# Shaping a minibinder against a Bacteroides T9SS domain

The target is a T9SS C-terminal target domain-containing protein from Bacteroides sp. OF04-15BH, and the sequence used here may be just one domain of it. The binding site consists mostly of strands, with neighboring loops and a short helical stretch.

Target sequence: MVLLASASIHADDLTANLKMRDGTVRQFIMNSSSEIELQKSLLKVHAPVNPEYDVLFLLEDVSTLTFDSSVTGIQNLSEAVLSYRLDGDMLTISGITDCPFVKVYDLSGVLLSSVRVHEGSCILSLASLPKGMLLIKVNSQTIKILKR

The starting binder has 94 residues: SKKFKKYRLKFKYYDFLLGFFPFKKLENGKPIEFNNEQLRVIEKIKEKLDDPELEKAKNMTKEEVKKIIKELKEEFSEEDKKIIDSLLEEIDKL

This is the structural model for those sequences.
Amino acid sequence: MVLLASASIHADDLTANLKMRDGTVRQFIMNSSSEIELQKSLLKVHAPVNPEYDVLFLLEDVSTLTFDSSVTGIQNLSEAVLSYRLDGDMLTISGITDCPFVKVYDLSGVLLSSVRVHEGSCILSLASLPKGMLLIKVNSQTIKILKR
Amino acid sequence: SKKFKKYRLKFKYYDFLLGFFPFKKLENGKPIEFNNEQLRVIEKIKEKLDDPELEKAKNMTKEEVKKIIKELKEEFSEEDKKIIDSLLEEIDKL
């Protein structure tokens, strides 16, 4: 299953690249179920499954949003970028360079999950995690996912 | 205007704003980029449309979407009108 998730960039898939004001980049591999929502000064990458997931960014922290139809996993990549695919309850993270584990915390700082990185990638199931805000720490970055 | 309610426009990868970004039609693989000011204005534009208007927009052409944005422009501040003009220029590149 891992190979299918990480290698399954369909011809109609797109990448959404968020360049943050601090210079870091988050790349999201979009499919037909993926949504980007702009609401109440938030940029949300929305997965409307059951449960619903929103990856949240303050809009003020985003410098640019770029959509690109290029196939990132097959082409020549000049720089490592953290790439995220949220498909149902499964979050695939690739481009991981400086940590052996991806860790998930709640807002209180309680460690909820620790998943081993294999060859720069990690597949994380969100299904068993509690509803609410999840803080996912990978490399030197944290992303926030609201599980409803 | 009371008929323009806040509305969360769900983005699908070809329905990003008023249905005018069919990602399968990106010419020659050229990326489409929005800066922070344009994103803020896109949010405000979406807030001015009610649910039936947003649903209709999914099937509109680029030119029809631009027409709606131009009509809504009159309801914006002078500062935001300049940003809308830059957004319309970016849309023309599609």

Every structure and outcome here is a computational prediction, with nothing measured. All mutations are in the binder, and each mutant is compared with the parent, the best design so far.

## The paired strand and its flanking helices

The first mutant combines Lys10 to Tyr, Ile32 to Leu, Leu39 to Trp and Lys46 to Glu. In the parent, Ile32 pairs backbones with target Phe67, and Leu39 rests against target Leu38, Leu59 and Leu65. Lys10 grazes target Glu37, while Lys46 grazes target Glu37 and Leu38. The mutant ranks far lower, with no reliable binding pose. Tryptophan may crowd the leucines, and glutamate may repel target Glu37, but the effects cannot be separated.

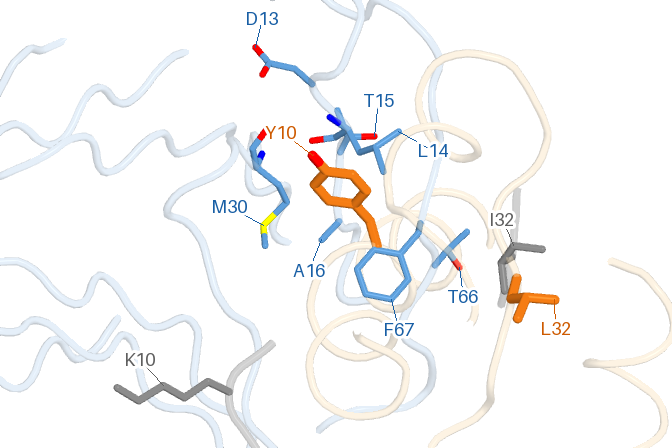
Lys10 to Tyr and Ile32 to Leu, overlaid on the parent's pose near target Leu14, Met30 and Phe67, with old side chains gray, new ones orange and target residues blue. In every panel, a dashed line is a polar contact in that particular model; only those that persist from model to model count as bonds in the text.

Ile32 to Ala trims the strand residue that pairs with target Phe67. This ranks worse. The backbone hydrogen bond survives, but neighboring binder Glu33 loses its packing against target Thr66. Isoleucine favors strands more than alanine does, so it may help hold this segment in shape.

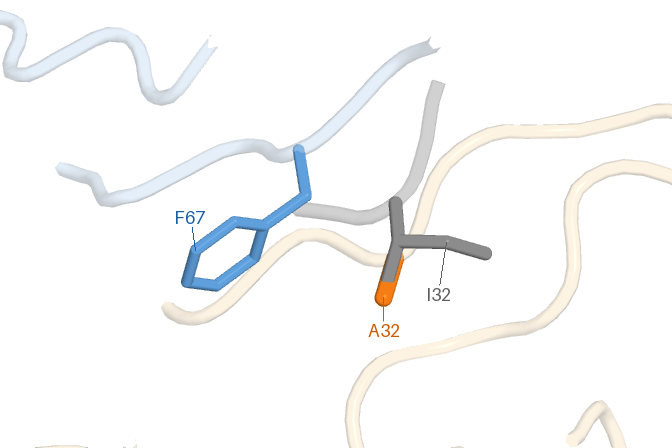
Ile32 to Ala beside target Phe67.

Leu9 to Met, Phe11 to Arg, Phe23 to His and Leu26 to Asn come together. Leu9 has no stable contact, Phe11 lies against target Met30, Phe23 meets target Leu14, and Leu26 brushes target Leu14 and Phe67 through Ser69. The combination ranks lower. In a shifted pose, Arg11 hydrogen-bonds to target His46 and His23 still meets target Leu14, but Asn26 loses touch and binder Glu33 gives up its hydrogen bond to target Thr66. Putting so many polar groups on a hydrophobic face may be the cost.

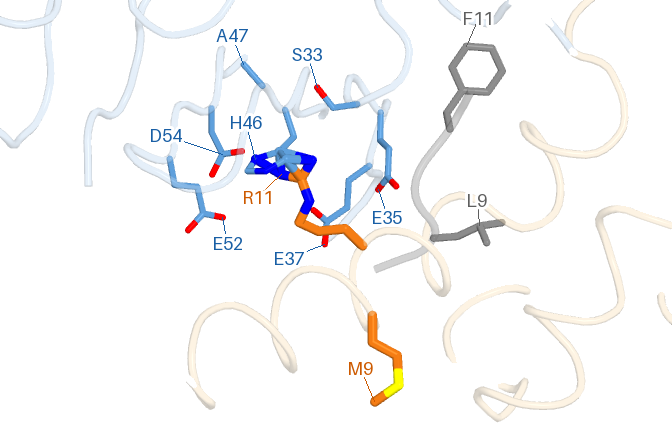
Phe11 to Arg and Leu9 to Met near target Glu35, Glu37 and His46, with the parent overlaid on the new pose.

The next mutant carries Pro22 to Met, Arg40 to Lys, Pro52 to Glu and Glu71 to Lys. Of the old residues, only Arg40 reaches the target, lightly touching Leu59. It ranks higher and becomes the parent. The pose shifts: Met22 packs against target Leu14 and Phe67, and Lys40 against target Leu59, while positions 52 and 71 remain out of contact. Binder Asp15 and Leu18 also gain contacts with target Glu37 and Leu38, respectively. Better hydrophobic coverage and the removal of helix prolines could both help, though no mutation can be credited alone.

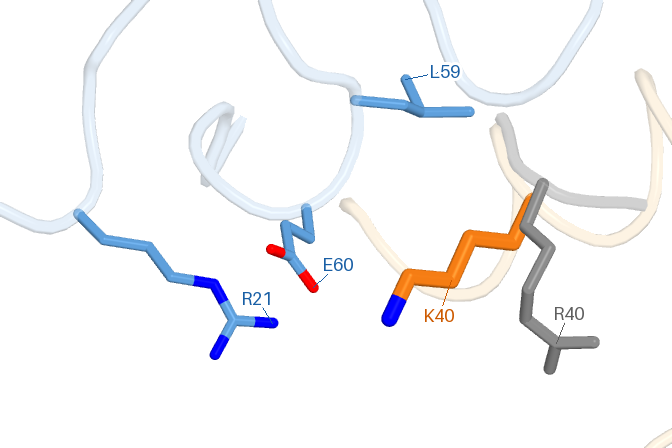
Arg40 to Lys beside target Arg21, Leu59 and Glu60.

## The leucine cluster

Leu39 to Lys changes the residue nestled among target Leu38, Leu59 and Leu65. The mutant ranks far worse and has no dependable pose. Burying a charge among these hydrophobic side chains is probably too costly.

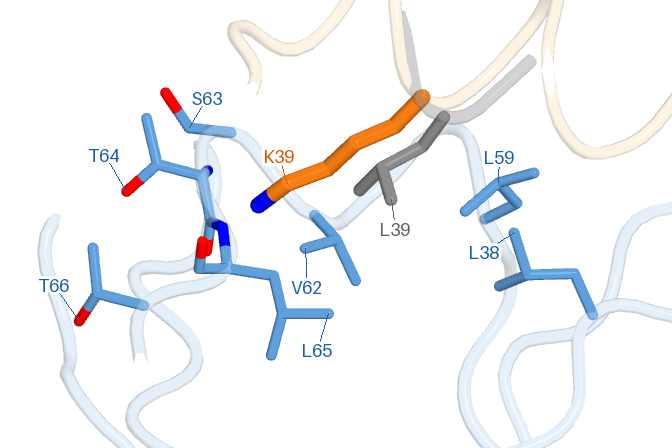
Leu39 to Lys, overlaid on the parent's pose among target Leu38, Leu59 and Leu65.

Leu39 to Phe offers the same target leucines an aromatic ring. It too ranks far lower, again without a trustworthy pose. Hydrophobicity alone seems insufficient: the space appears to fit leucine's size and branching, consistent with the earlier tryptophan mutant.

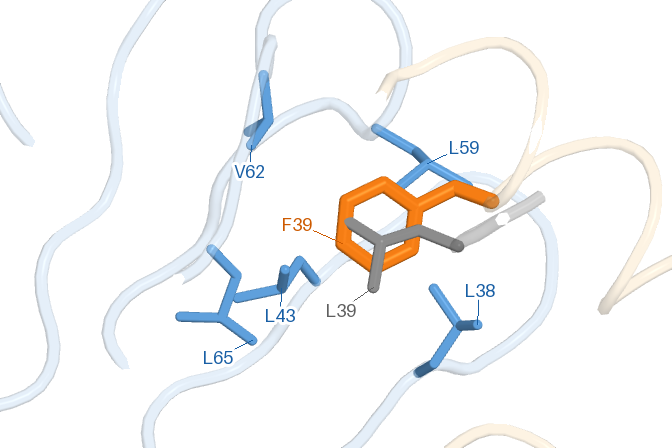
Leu39 to Phe among target Leu38, Leu43, Leu59 and Leu65.

## The rim and the central contacts

Tyr7 to Leu alters a first-helix residue that only skims target His10. The ranking is essentially unchanged, and the parent stays. Leu7 skims target Asp12 instead, and binder Leu18 gains contact with target Phe67. This peripheral position probably contributes little with either side chain.

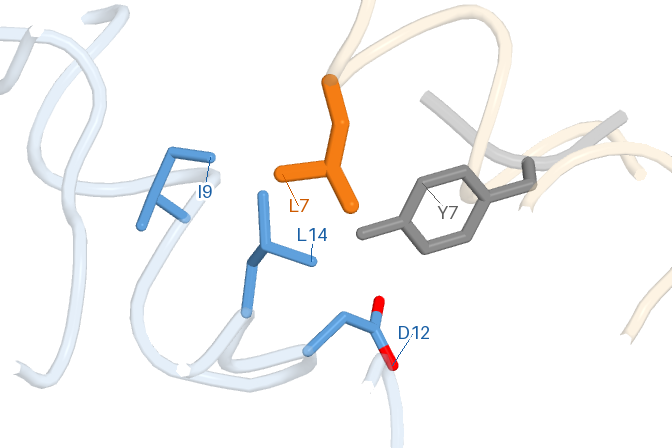
Tyr7 to Leu near target Ile9, Asp12 and Leu14, with the parent overlaid on the new pose.

Phe34 to Val shrinks a strand residue that pairs backbones with target Leu65 and leans on target Phe67. The result ranks far worse. Val34 keeps the backbone bond but loses the ring contact, and the pose moves. Binder Lys12 and Tyr13 find contacts around target Met30 to Ser32, while binder Phe11 and Tyr14 lose theirs with target Leu14 and Glu35. Valine suits strands well, so the missing bulk is the likelier problem.

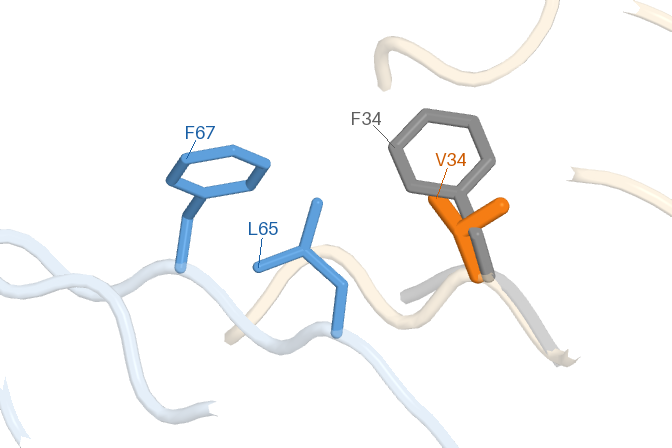
Phe34 to Val beside target Leu65 and Phe67.

Another mutant joins Lys10 to Phe, Lys12 to Ala, Leu39 to Phe and Lys40 to Ile. In the parent, Lys10 contacts target Ala11, Lys12 grazes target Glu35, Leu39 sits in the leucine cluster, and Lys40 lies against target Leu59. This one ranks far lower, and no convincing pose emerges. Phe39 does the same by itself, so little can be learned about the other mutations.

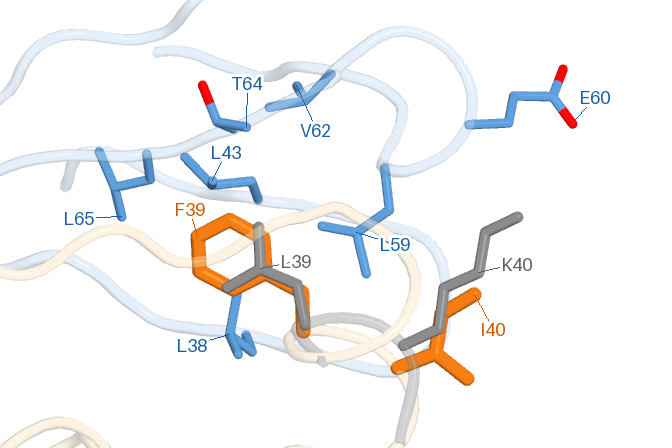
Leu39 to Phe and Lys40 to Ile near target Leu38, Leu59 and Leu65.

Tyr7 to Ile, Leu9 to Phe, Glu33 to Ile and Asn36 to Met are made together. Tyr7 skims target His10, Leu9 has no stable partner, and Glu33 brushes target Leu65 and Thr66. Asn36 hydrogen-bonds to the backbone of target Leu59 and Val62, and pairs its own backbone with target Ser63. The mutant ranks far worse. In the shifted pose, positions 7, 9 and 33 make faint contact at most, and Met36 keeps only the backbone pairing. Losing asparagine's side-chain bonds is a plausible cause, though it is not tested alone.

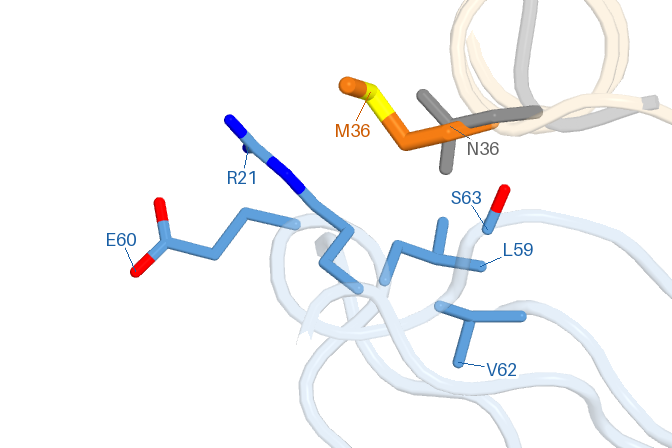
Asn36 to Met near target Leu59, Val62 and Ser63.

Phe11 to Tyr, Met22 to Gln, Phe34 to Leu and Asn36 to Gly form the next set. Phe11 now rests on target Leu14, Met22 on target Leu14 and Phe67, and Phe34 on target Phe67, while Asn36 bonds to the target backbone at Leu59, Val62 and Ser63. Together they rank far lower. Gln22 keeps its contacts, but Tyr11 leaves target Leu14, and Leu34 and Gly36 retain only their backbone pairing. The losses at 34 and 36 echo earlier mutants and may explain the drop.

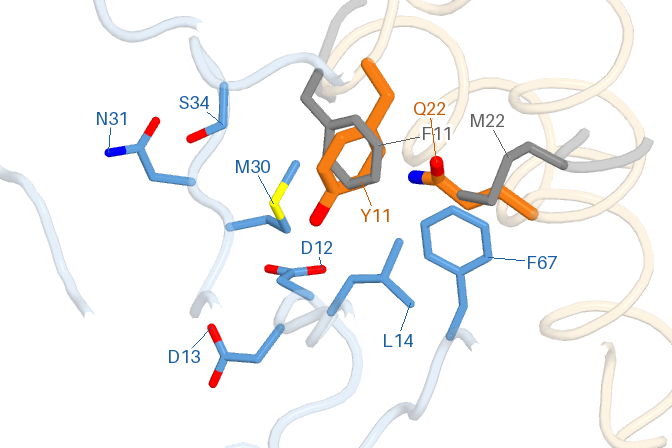
Phe11 to Tyr and Met22 to Gln near target Asp13, Leu14, Asn31 and Phe67.

## The binder's loop and third helix

On its own, Phe11 to Tyr adds a hydroxyl to the ring lying against target Leu14. This mutant ranks better and takes over as the parent, suggesting that the preceding drop comes from the accompanying mutations. Tyr11 keeps the same packing, so the contacts do not explain the gain. The hydroxyl may simply suit a partly exposed spot.

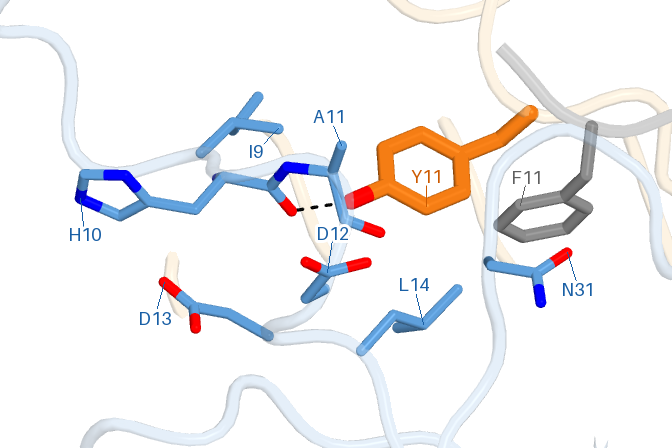
Phe11 to Tyr near target Asp12, Asp13, Leu14 and Asn31.

Asp15 to Tyr replaces a loop residue that hydrogen-bonds to the backbone of target Leu38. It ranks lower. Tyr15 keeps that bond and adds packing against the same leucine, but binder Lys46 loses its own bond to that backbone. The ring may displace the lysine, or the aspartate's charge may help position it.

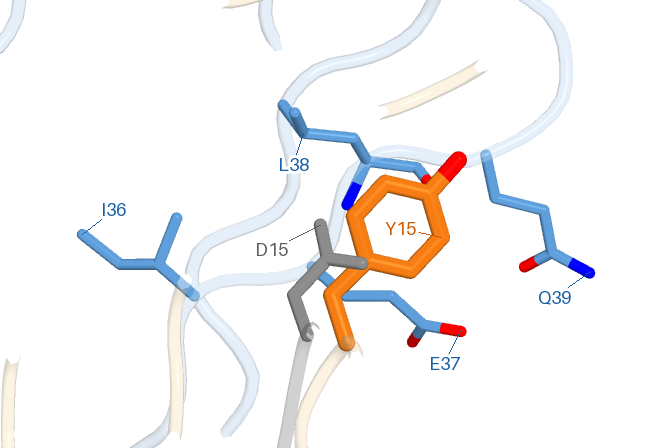
Asp15 to Tyr beside target Glu37, Leu38 and Gln39.

Next come Tyr11 to Phe, Tyr13 to Lys, Pro31 to Thr and Glu43 to Gln. Tyr11 touches target Leu14, while Tyr13 and Pro31 lack stable contacts. Glu43 lies against target Leu38, Gln39, Lys40 and Leu59, and hydrogen-bonds to the backbone of target Lys40 and Ser41. The set ranks worse. Phe11 loses its contact, Lys13 and Thr31 only graze the target, and Gln43 loses the hydrogen bonds and its reach to target Leu59. Both undoing Tyr11 and neutralizing Glu43 could contribute.

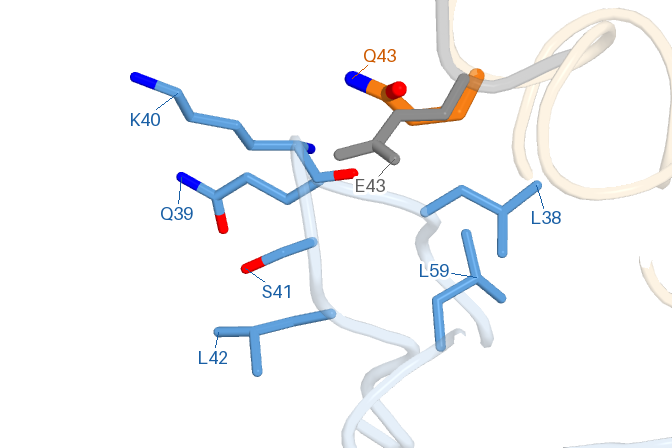
Glu43 to Gln near target Leu38, Gln39, Lys40, Ser41 and Leu59.

Glu43 to Val changes only the residue bonded to the backbone of target Lys40 and Ser41. The mutant ranks lower. Val43 still touches target Leu38 and Lys40 but cannot form those bonds, and binder Lys40 loses contact with target Leu59. As glutamine also loses the bonds, this loop seems to prefer a carboxylate, a strong acceptor for backbone amides.

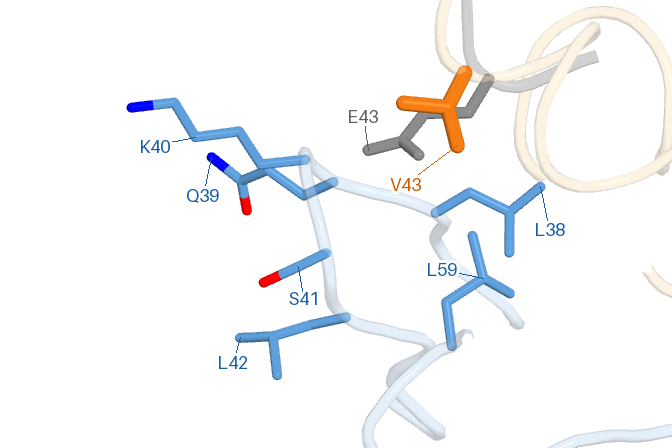
Glu43 to Val beside target Leu38, Lys40, Ser41 and Leu59.

## The resulting interface

The best design carries Phe11 to Tyr, Pro22 to Met, Arg40 to Lys, Pro52 to Glu and Glu71 to Lys. It ranks far higher than the starting binder, and its interface is predicted with confidence.

Final sequence: SKKFKKYRLKYKYYDFLLGFFMFKKLENGKPIEFNNEQLKVIEKIKEKLDDEELEKAKNMTKEEVKKIIKKLKEEFSEEDKKIIDSLLEEIDKL

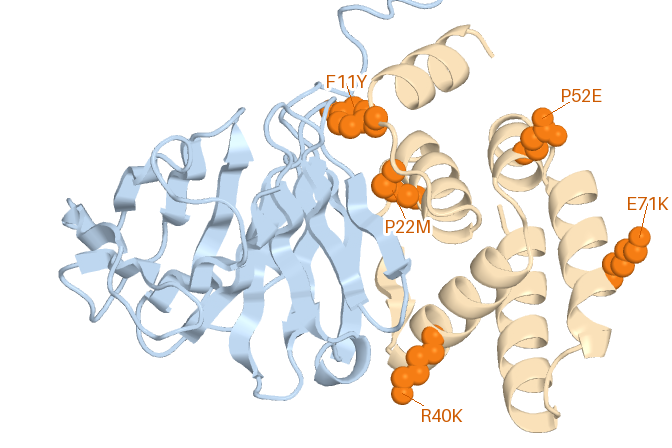
The final complex, with the target pale blue, the binder pale orange and side chains that differ from the start as orange spheres.

The predictions favor a binder strand paired with target Leu65 and Phe67, carrying strand-friendly Ile32 and bulky, aromatic Phe34. Beside it, they favor binder Leu39 among target Leu38, Leu59 and Leu65. Binder Tyr11 suits the edge by target Leu14, and binder Met22 covers target Phe67, although its benefit is never isolated.

Around this core, the models favor polar side chains that bond to the target's backbone: binder Asp15, Glu43 and, less certainly, Asn36. Binder Lys46 adds a predicted salt bridge with target Glu37, while binder Lys40 packs against target Leu59 despite lying near the like charge of target Arg21.

The predictions argue against a charge or an aromatic ring at binder position 39, smaller side chains at 32 and 34, and trading these polar anchors for hydrophobic contact.